Substitutions in a nanobody designed against a DUF2188 domain-containing protein

The target was a DUF2188 domain-containing protein from Pseudomonadaceae.

Target sequence: MTLALKCIVKFDGAGFWTNTVKGKRASCTANDRTAAERLADRLFGEGKATVKQQSSEPGDRDKYIASRWLLTGEALLSGQEQSHA

Starting nanobody, numbered sequentially along the chain: QVQLVESGGGVVQPGRSLRLSCAASGSTSDVAFMGWYRQAPGKQRELVASIRISNGGTNYADSVKGRFTISRDNSKNTMYLQMNSLKPEDTAVYYCYAFDLSGLIGGYLKATFYWGQGTQVTVSS

Modelled complex:
Amino acid sequence: MTLALKCIVKFDGAGFWTNTVKGKRASCTANDRTAAERLADRLFGEGKATVKQQSSEPGDRDKYIASRWLLTGEALLSGQEQSHA
Amino acid sequence: QVQLVESGGGVVQPGRSLRLSCAASGSTSDVAFMGWYRQAPGKQRELVASIRISNGGTNYADSVKGRFTISRDNSKNTMYLQMNSLKPEDTAVYYCYAFDLSGLIGGYLKATFYWGQGTQVTVSS
């Protein structure tokens, strides 16, 4: 089952941070796409999701929302695929 | 485009003070944060201090809290870093930065960092 989740990435003066999505959050000092990719890895498993930038919204600049992302991956209930068999 | 020029670096003895300046010019209306990073030989660049342009809110690395103060003069478009009680571990090239968050045609914001060329601070006996 394919699941799509959205996130935002803000800059706080020291680095980029995602909002919290399903209890998970991620950051990157220098790069907003990387922060979104790290969140996707935490939600779907390393390397198991894609990220696609979404259009910015009115007011994003004033809230320091640098970017918005769609995170897409396989939702195997509980959120993990550990294929050993 | 934003241009940044640092000044005020030098060689000082431990316990002394220096004041760094960063003059910003060009298209500064979308600059949301300014601040200082430093890089010591063999180390990654690290945040020293930042200031949010809209409200003057500041952030400091733990290693400099209580010793360094970031400030800004809005009328001169200049940012300062007052560095007191300097230690040998503060030795680094100090870079000022500006974080610009501007809109593009097509509905995406673009986060852009602008960097100065750096100014050397050396703290040694």

All structures and effects described here came from computation, and none was measured experimentally.

Trial 1 introduced Y97L/S102R/L109F into CDR3. Y97 had hydrogen-bonded to the backbone of target G13, S102 had no steady contact, and L109 had lain against target S56, D60 and R61, with a backbone hydrogen bond to S56. Predicted binding was greatly reduced. The complex could not be modelled reliably, and no single substitution could be blamed.

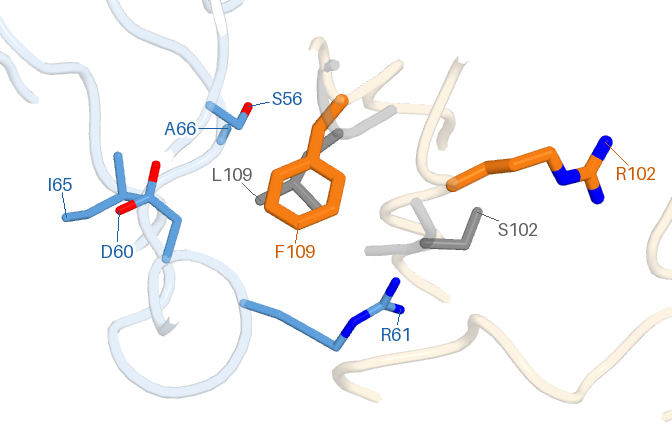
L109F and S102R near target S56, D60 and R61, with old side chains in gray, new ones in orange and target residues in blue. In every panel, a dashed line is a polar contact in that particular model; a bond that most other predictions lack is treated as absent in the text.

Trial 2 combined M34V, at a CDR1 position without steady target contact, with F113H, at a CDR3 residue resting on target F11 and F16. The variant ranked worse. Histidine still reached both rings, but binder S50 lost target G13. A more polar ring may have suited this hydrophobic patch less well, although M34V could also have contributed.

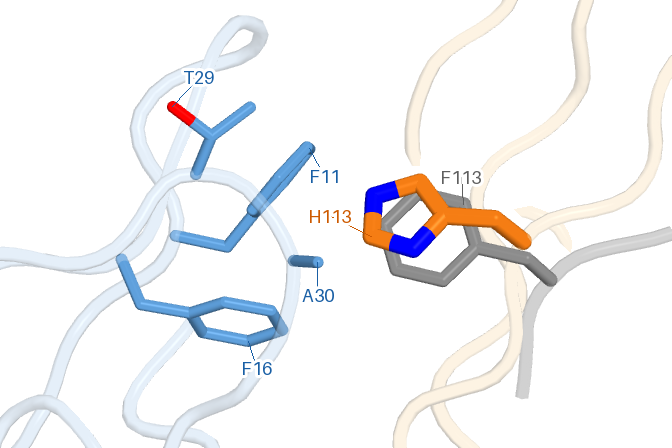
F113H beside target F11 and F16.

Trial 3 made N59K in CDR2, where asparagine had only grazed target A14. Predicted affinity rose, and this variant became the parent. The longer lysine reached target D12, probably benefiting from opposite charges, although the modelled contact was not a salt bridge.

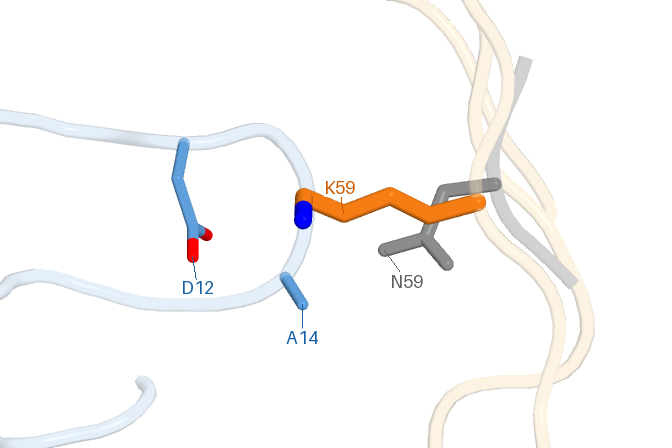
N59K with target D12 and A14.

Trial 4 tested Y97L alone. In the parent, the tyrosine touched target F11 and hydrogen-bonded to the G13 backbone. The substitution was predicted to be strongly deleterious. Leucine made no steady target contact, while binder K59 gained a salt bridge to target D12. A branched, wholly nonpolar side chain may have fitted this site poorly, but the contacts did not settle the cause.

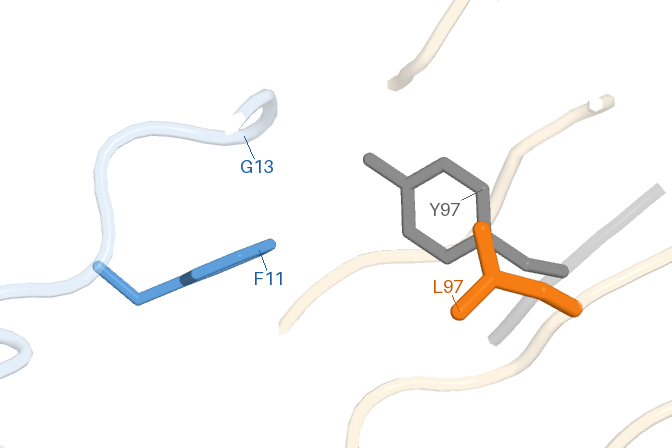
Y97L near target F11 and G13.

Trial 5 introduced L109D, replacing the CDR3 leucine that lay against target S56, D60 and R61. Predicted affinity fell sharply, and no credible binding arrangement emerged. A short acidic side chain may have been repelled by target D60, despite the positive R61 nearby.

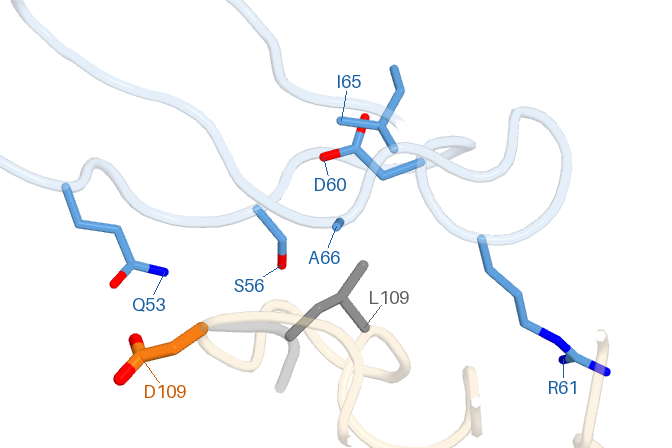
L109D near target S56, D60 and R61.

In trial 6, G107K added a side chain to a CDR3 position that had made only a backbone-to-backbone hydrogen bond with target S56. Predicted binding was improved, and the substitution was carried forward. Lysine kept that bond and also lay against target S55. The added contact, or reduced loop flexibility on losing glycine, could have explained the gain.

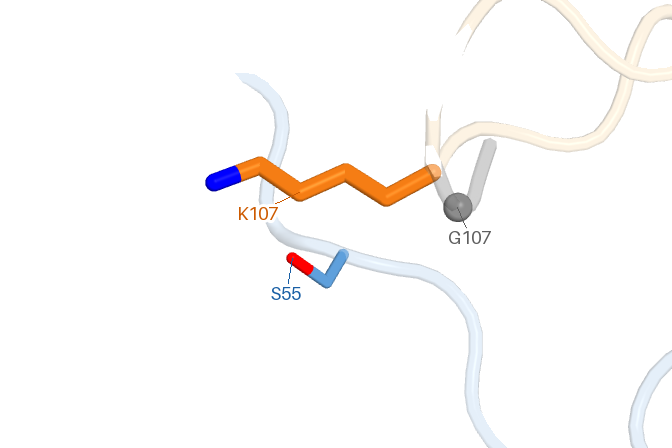
G107K beside target S55.

Trial 7 paired F99V/F113I, replacing two CDR3 phenylalanines that each touched target F11 and F16. The variant was predicted to bind far worse. V99 retained only F11, while I113 contacted F16 and target A30. Binder L109 lost its bond to target S56 and its contact with R61, and several gains elsewhere did not compensate. Smaller aliphatic side chains probably could not span both target rings.

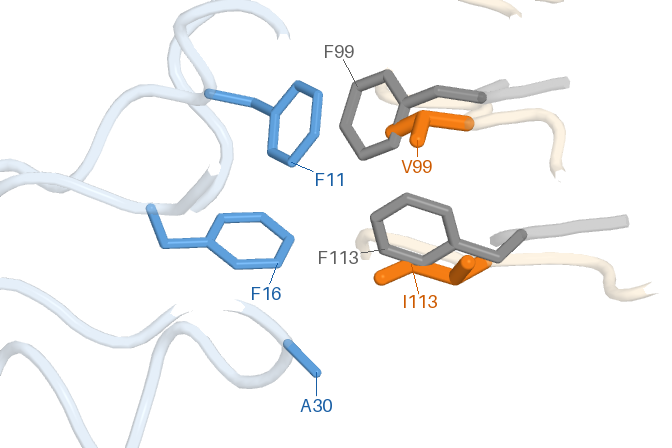
F99V and F113I with target F11, F16 and A30.

Trial 8 made F99Y, adding a hydroxyl to one of the binder rings set against target F11 and F16. Predicted binding was essentially unchanged, and the parent was retained. Tyrosine kept both contacts, suggesting that the shared six-membered ring supplied the useful surface.

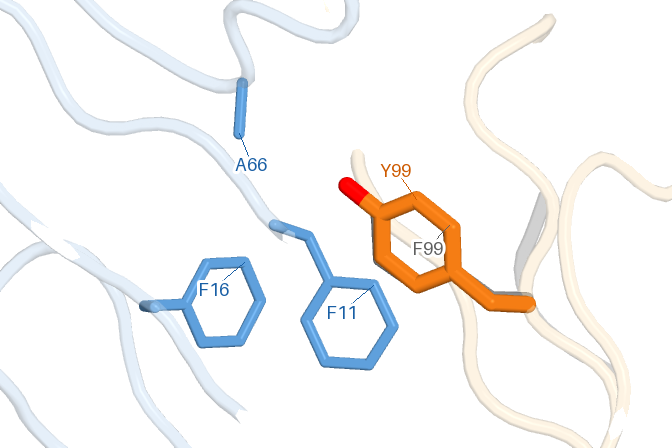
F99Y beside target F11 and F16.

Trial 9 introduced A32M/S54A/A111Y, one substitution in each CDR. Binder A32 had touched target Y64, binder S54 had hydrogen-bonded to it, and A111 had rested on target F16. The combination ranked better and became the parent. M32 reached both R61 and Y64, while Y111 kept F16 and added packing and a hydrogen bond with target D32. A54 only brushed Y64, but binder R52 now hydrogen-bonded to that residue, and binder D30 gained a backbone bond to target R61. The larger side chains plausibly filled spare room, though their contributions were not separated.

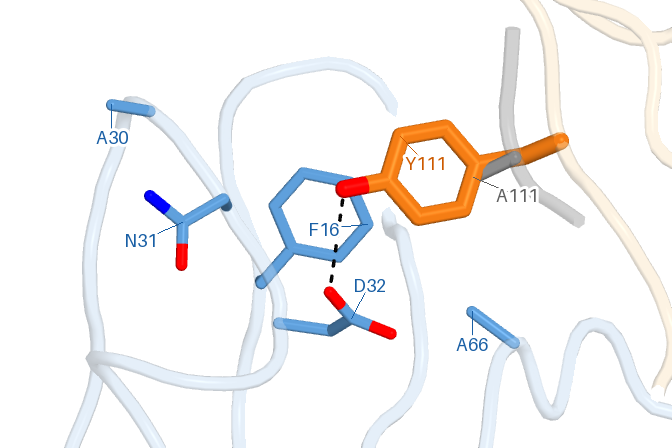
A111Y with target F16 and D32.

Trial 10 made Y111Q, replacing the tyrosine that contacted target F16 and hydrogen-bonded to D32. The change was predicted to be neutral and was not kept. Glutamine preserved the hydrogen bond and touched target A66. Binder D100 gained a salt bridge to target R61, whereas binder Y37 lost target A14 and T29, and F99 lost F16. Gains and losses may have balanced, and a ring appeared dispensable at position 111.

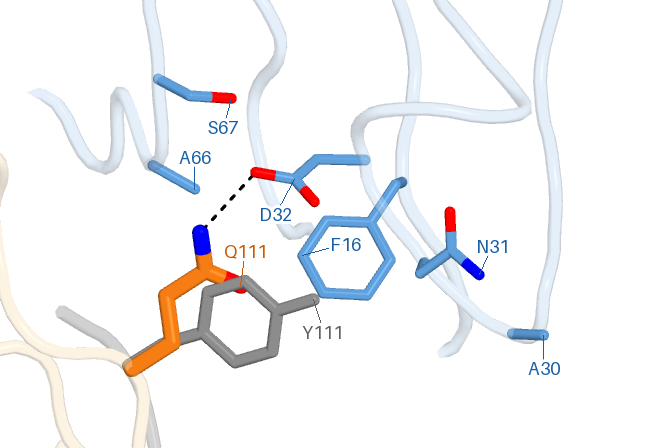
Y111Q with target F16, D32 and A66.

Trial 11 combined Y97Q/F99Y. Binder Y97 had contacted target F11 and the G13 backbone, and F99 had lain against F11 and F16. Predicted affinity rose, making this the new parent. Y99 kept both rings, but Q97 had no steady contact, binder Y37 lost target A14 and T29, and L101 lost Y64. The contacts did not explain the improvement. Because F99Y had been neutral in an earlier parent, glutamine or the pairing was probably responsible, and the bond from position 97 to G13 was evidently not essential.

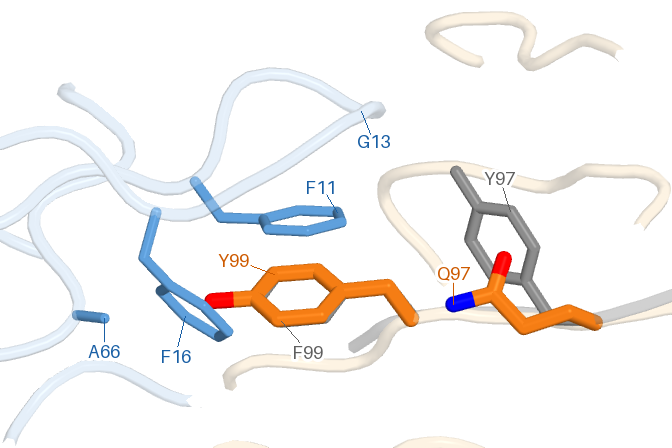
Y97Q and F99Y near target F11, G13 and F16.

Trial 12 introduced A54F/L101V/Y108I. In CDR2, A54 had grazed target Y64. In CDR3, L101 had touched target R61 and A66, with a backbone bond to R61, and Y108 had covered target Q53, Q54 and S55. Predicted binding was reduced. F54 still only skimmed Y64, V101 lost A66, and I108 kept Q53 alone. The smaller CDR3 side chains probably covered too little surface, although none was tested separately.

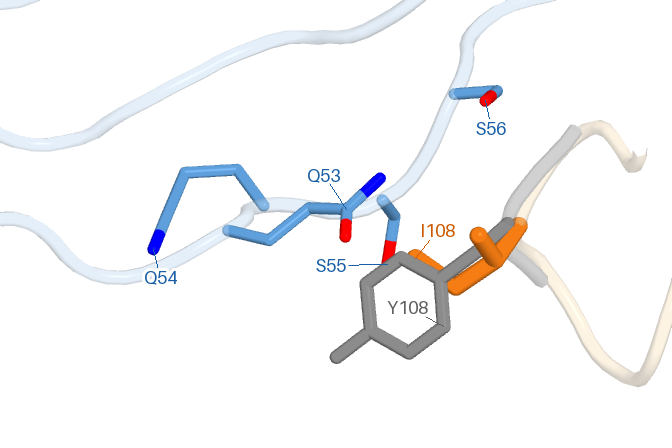
Y108I beside target Q53, Q54 and S55.

Trial 13 made R52I in CDR2, where arginine lay against target Y64 and hydrogen-bonded to it. The variant was predicted to bind worse. Isoleucine made only marginal contact with Y64, probably because it lacked both the reach and the hydrogen-bonding group of arginine.

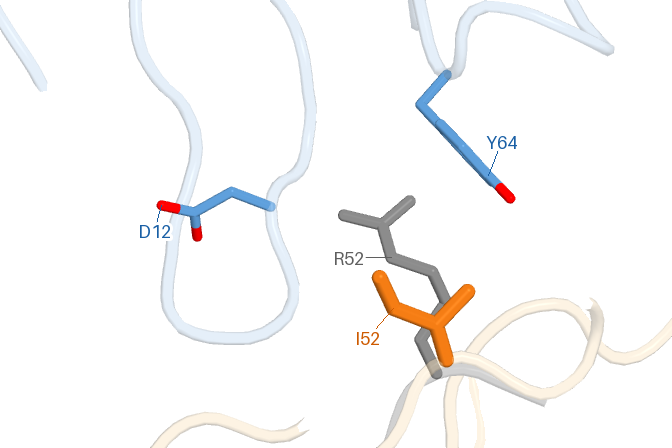
R52I near target Y64 and D12.

In trial 14, Y99R replaced the CDR3 ring that contacted target F11 and F16. Predicted affinity fell steeply. Arginine touched only F11, and binder F113 lost F11, L101 lost target A66 and Y111 lost its packing against target D32. A flexible, charged side chain probably disrupted the aromatic cluster, outweighing new contacts by binder K59 and Y111.

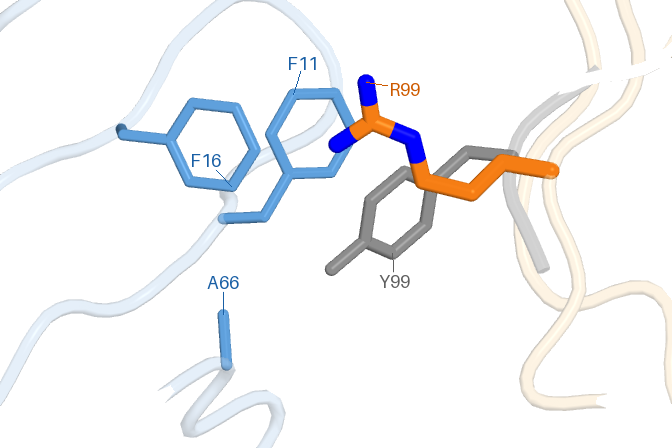
Y99R beside target F11 and F16.

Trial 15 paired R52W/K107N. Binder R52 had contacted and hydrogen-bonded to target Y64, while K107 had touched target S55 and bonded to S56 through the backbone. The pair ranked far worse. N107 kept those contacts, and W52 reached target F11, D12 and Y64 but lacked the hydrogen bond. Binder F33 lost Y64, S50 lost G13, and D30 lost its backbone bond to R61. The bulky indole may have displaced its neighbours, though an effect of K107N could not be excluded.

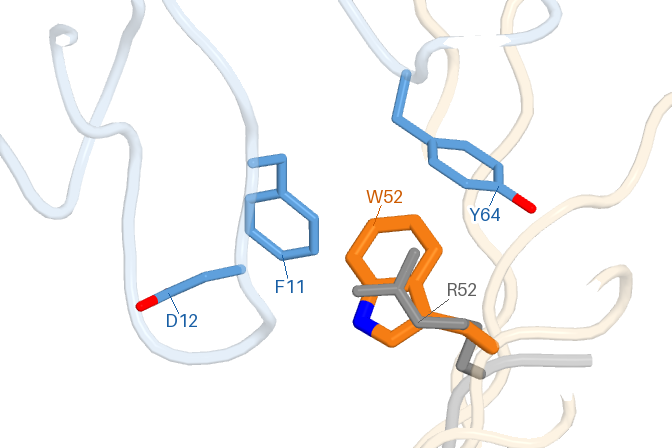
R52W with target F11, D12 and Y64.

Trial 16 introduced S102D in CDR3, where serine lay at the edge of contact with target R61. The substitution was predicted to be deleterious. Aspartate stayed equally peripheral and formed no salt bridge with R61, although binder K59 gained one with target D12. The contacts offered no clear explanation for the decline.

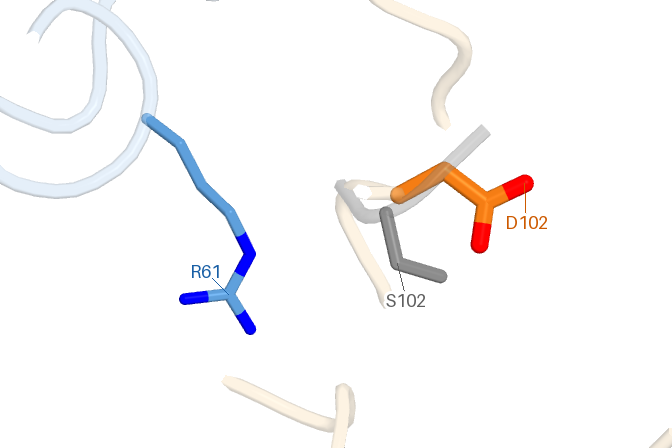
S102D near target R61.

Trial 17 made L109R, replacing the leucine that lay against target S56, D60 and R61 and bonded to S56 through its backbone. Predicted binding was about the same, and the parent was retained. Arginine kept only the backbone bond. Binder L101 lost its bond to target R61 but regained Y64, and K59 formed a salt bridge with target D12. Together with L109D, this suggested that the position tolerated positive charge much better than negative charge.

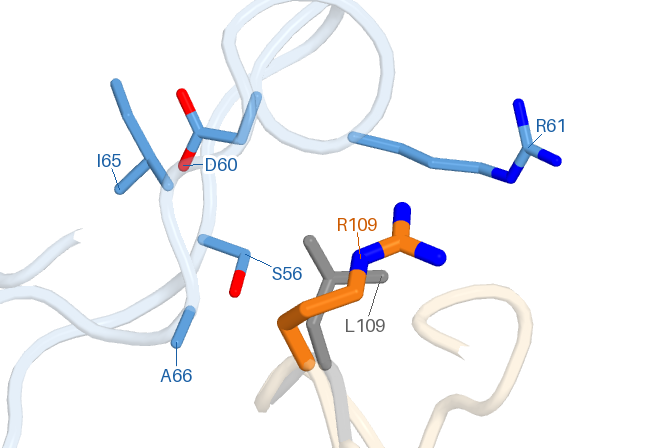
L109R near target S56, D60 and R61.

Trial 18 combined R52I/K59R in CDR2, where R52 had hydrogen-bonded to target Y64 and K59 had touched target D12. Predicted affinity fell. R59 formed a salt bridge with D12 and contacted target A14, but I52 again scarcely reached Y64. Since R52I alone had also ranked worse, it was the likelier cause, and the salt bridge did not rescue it.

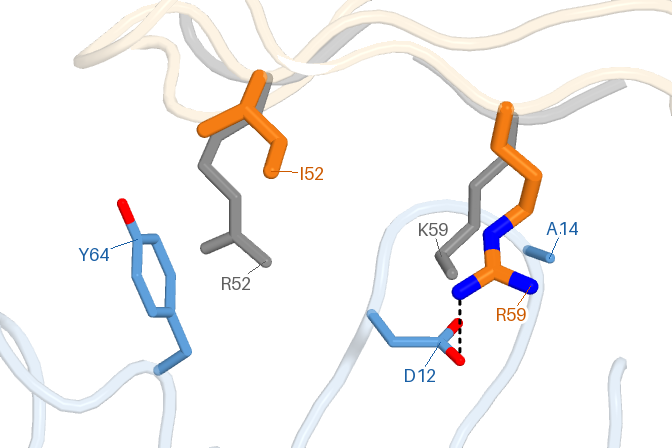
R52I and K59R with target D12, A14 and Y64.

Trial 19 made Y99W, enlarging the CDR3 ring that rested on target F11 and F16. The variant ranked worse. Tryptophan kept F11 but lost F16, suggesting that the site favored the size and shape of a single ring over aromatic character as such.

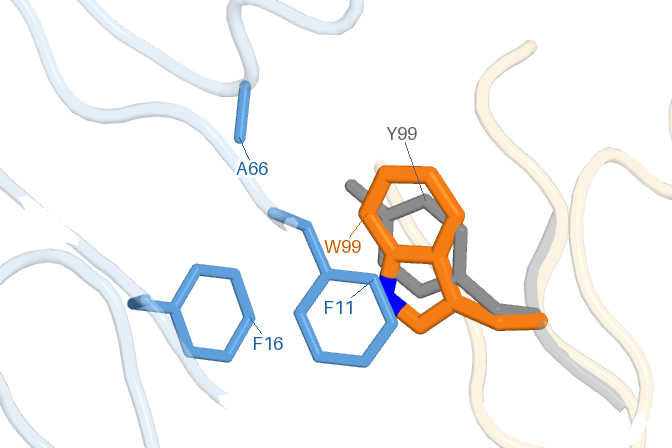
Y99W beside target F11 and F16.

The best design overall was the parent established in trial 11, carrying A32M/S54A/N59K/Y97Q/F99Y/G107K/A111Y. It ranked far better than the starting nanobody, and its interface was predicted with confidence.

Final sequence: QVQLVESGGGVVQPGRSLRLSCAASGSTSDVMFMGWYRQAPGKQRELVASIRIANGGTKYADSVKGRFTISRDNSKNTMYLQMNSLKPEDTAVYYCQAYDLSGLIGKYLKYTFYWGQGTQVTVSS

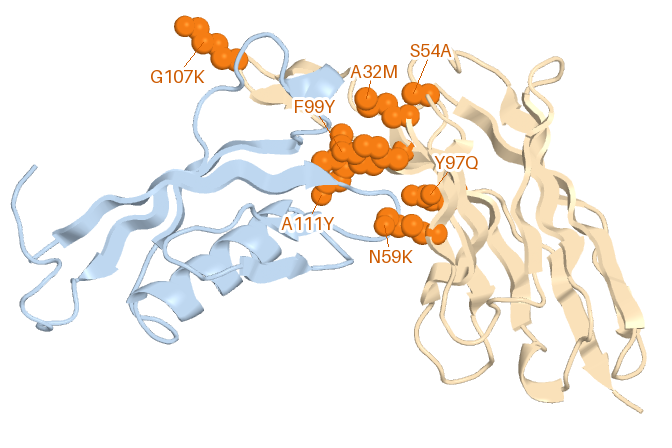
The final complex, with the target in pale blue, the binder in pale orange and side chains that differ from the start as orange spheres.

The predictions favored an aromatic cluster around target F11 and F16, with phenylalanine or tyrosine at binder position 99 and phenylalanine at 113, alongside the unvaried F33 against F11. Position 111, near target D32, accepted tyrosine or glutamine. Around target R61 and Y64, the favored design used arginine at 52, methionine at 32, leucine at 101 and a salt bridge from binder D30. Lysine was preferred to asparagine at 59, facing target D12, and to glycine at 107, beside target S55. Y108 covered target Q53 to S55, while backbone hydrogen bonds from 107 and 109 held S56, with leucine or arginine acceptable at 109. Glutamine at 97 was favored in combination with Y99.

The predictions disfavored aspartate at 102 or 109, leucine at 97, isoleucine at 52, and arginine or tryptophan at 99. Tryptophan at 52, histidine at 113 and smaller aliphatic residues at 99, 101, 108 or 113 also fared poorly, though only in combinations. A salt bridge to target D12 appeared in several lower-ranked variants and did not make up for changes elsewhere.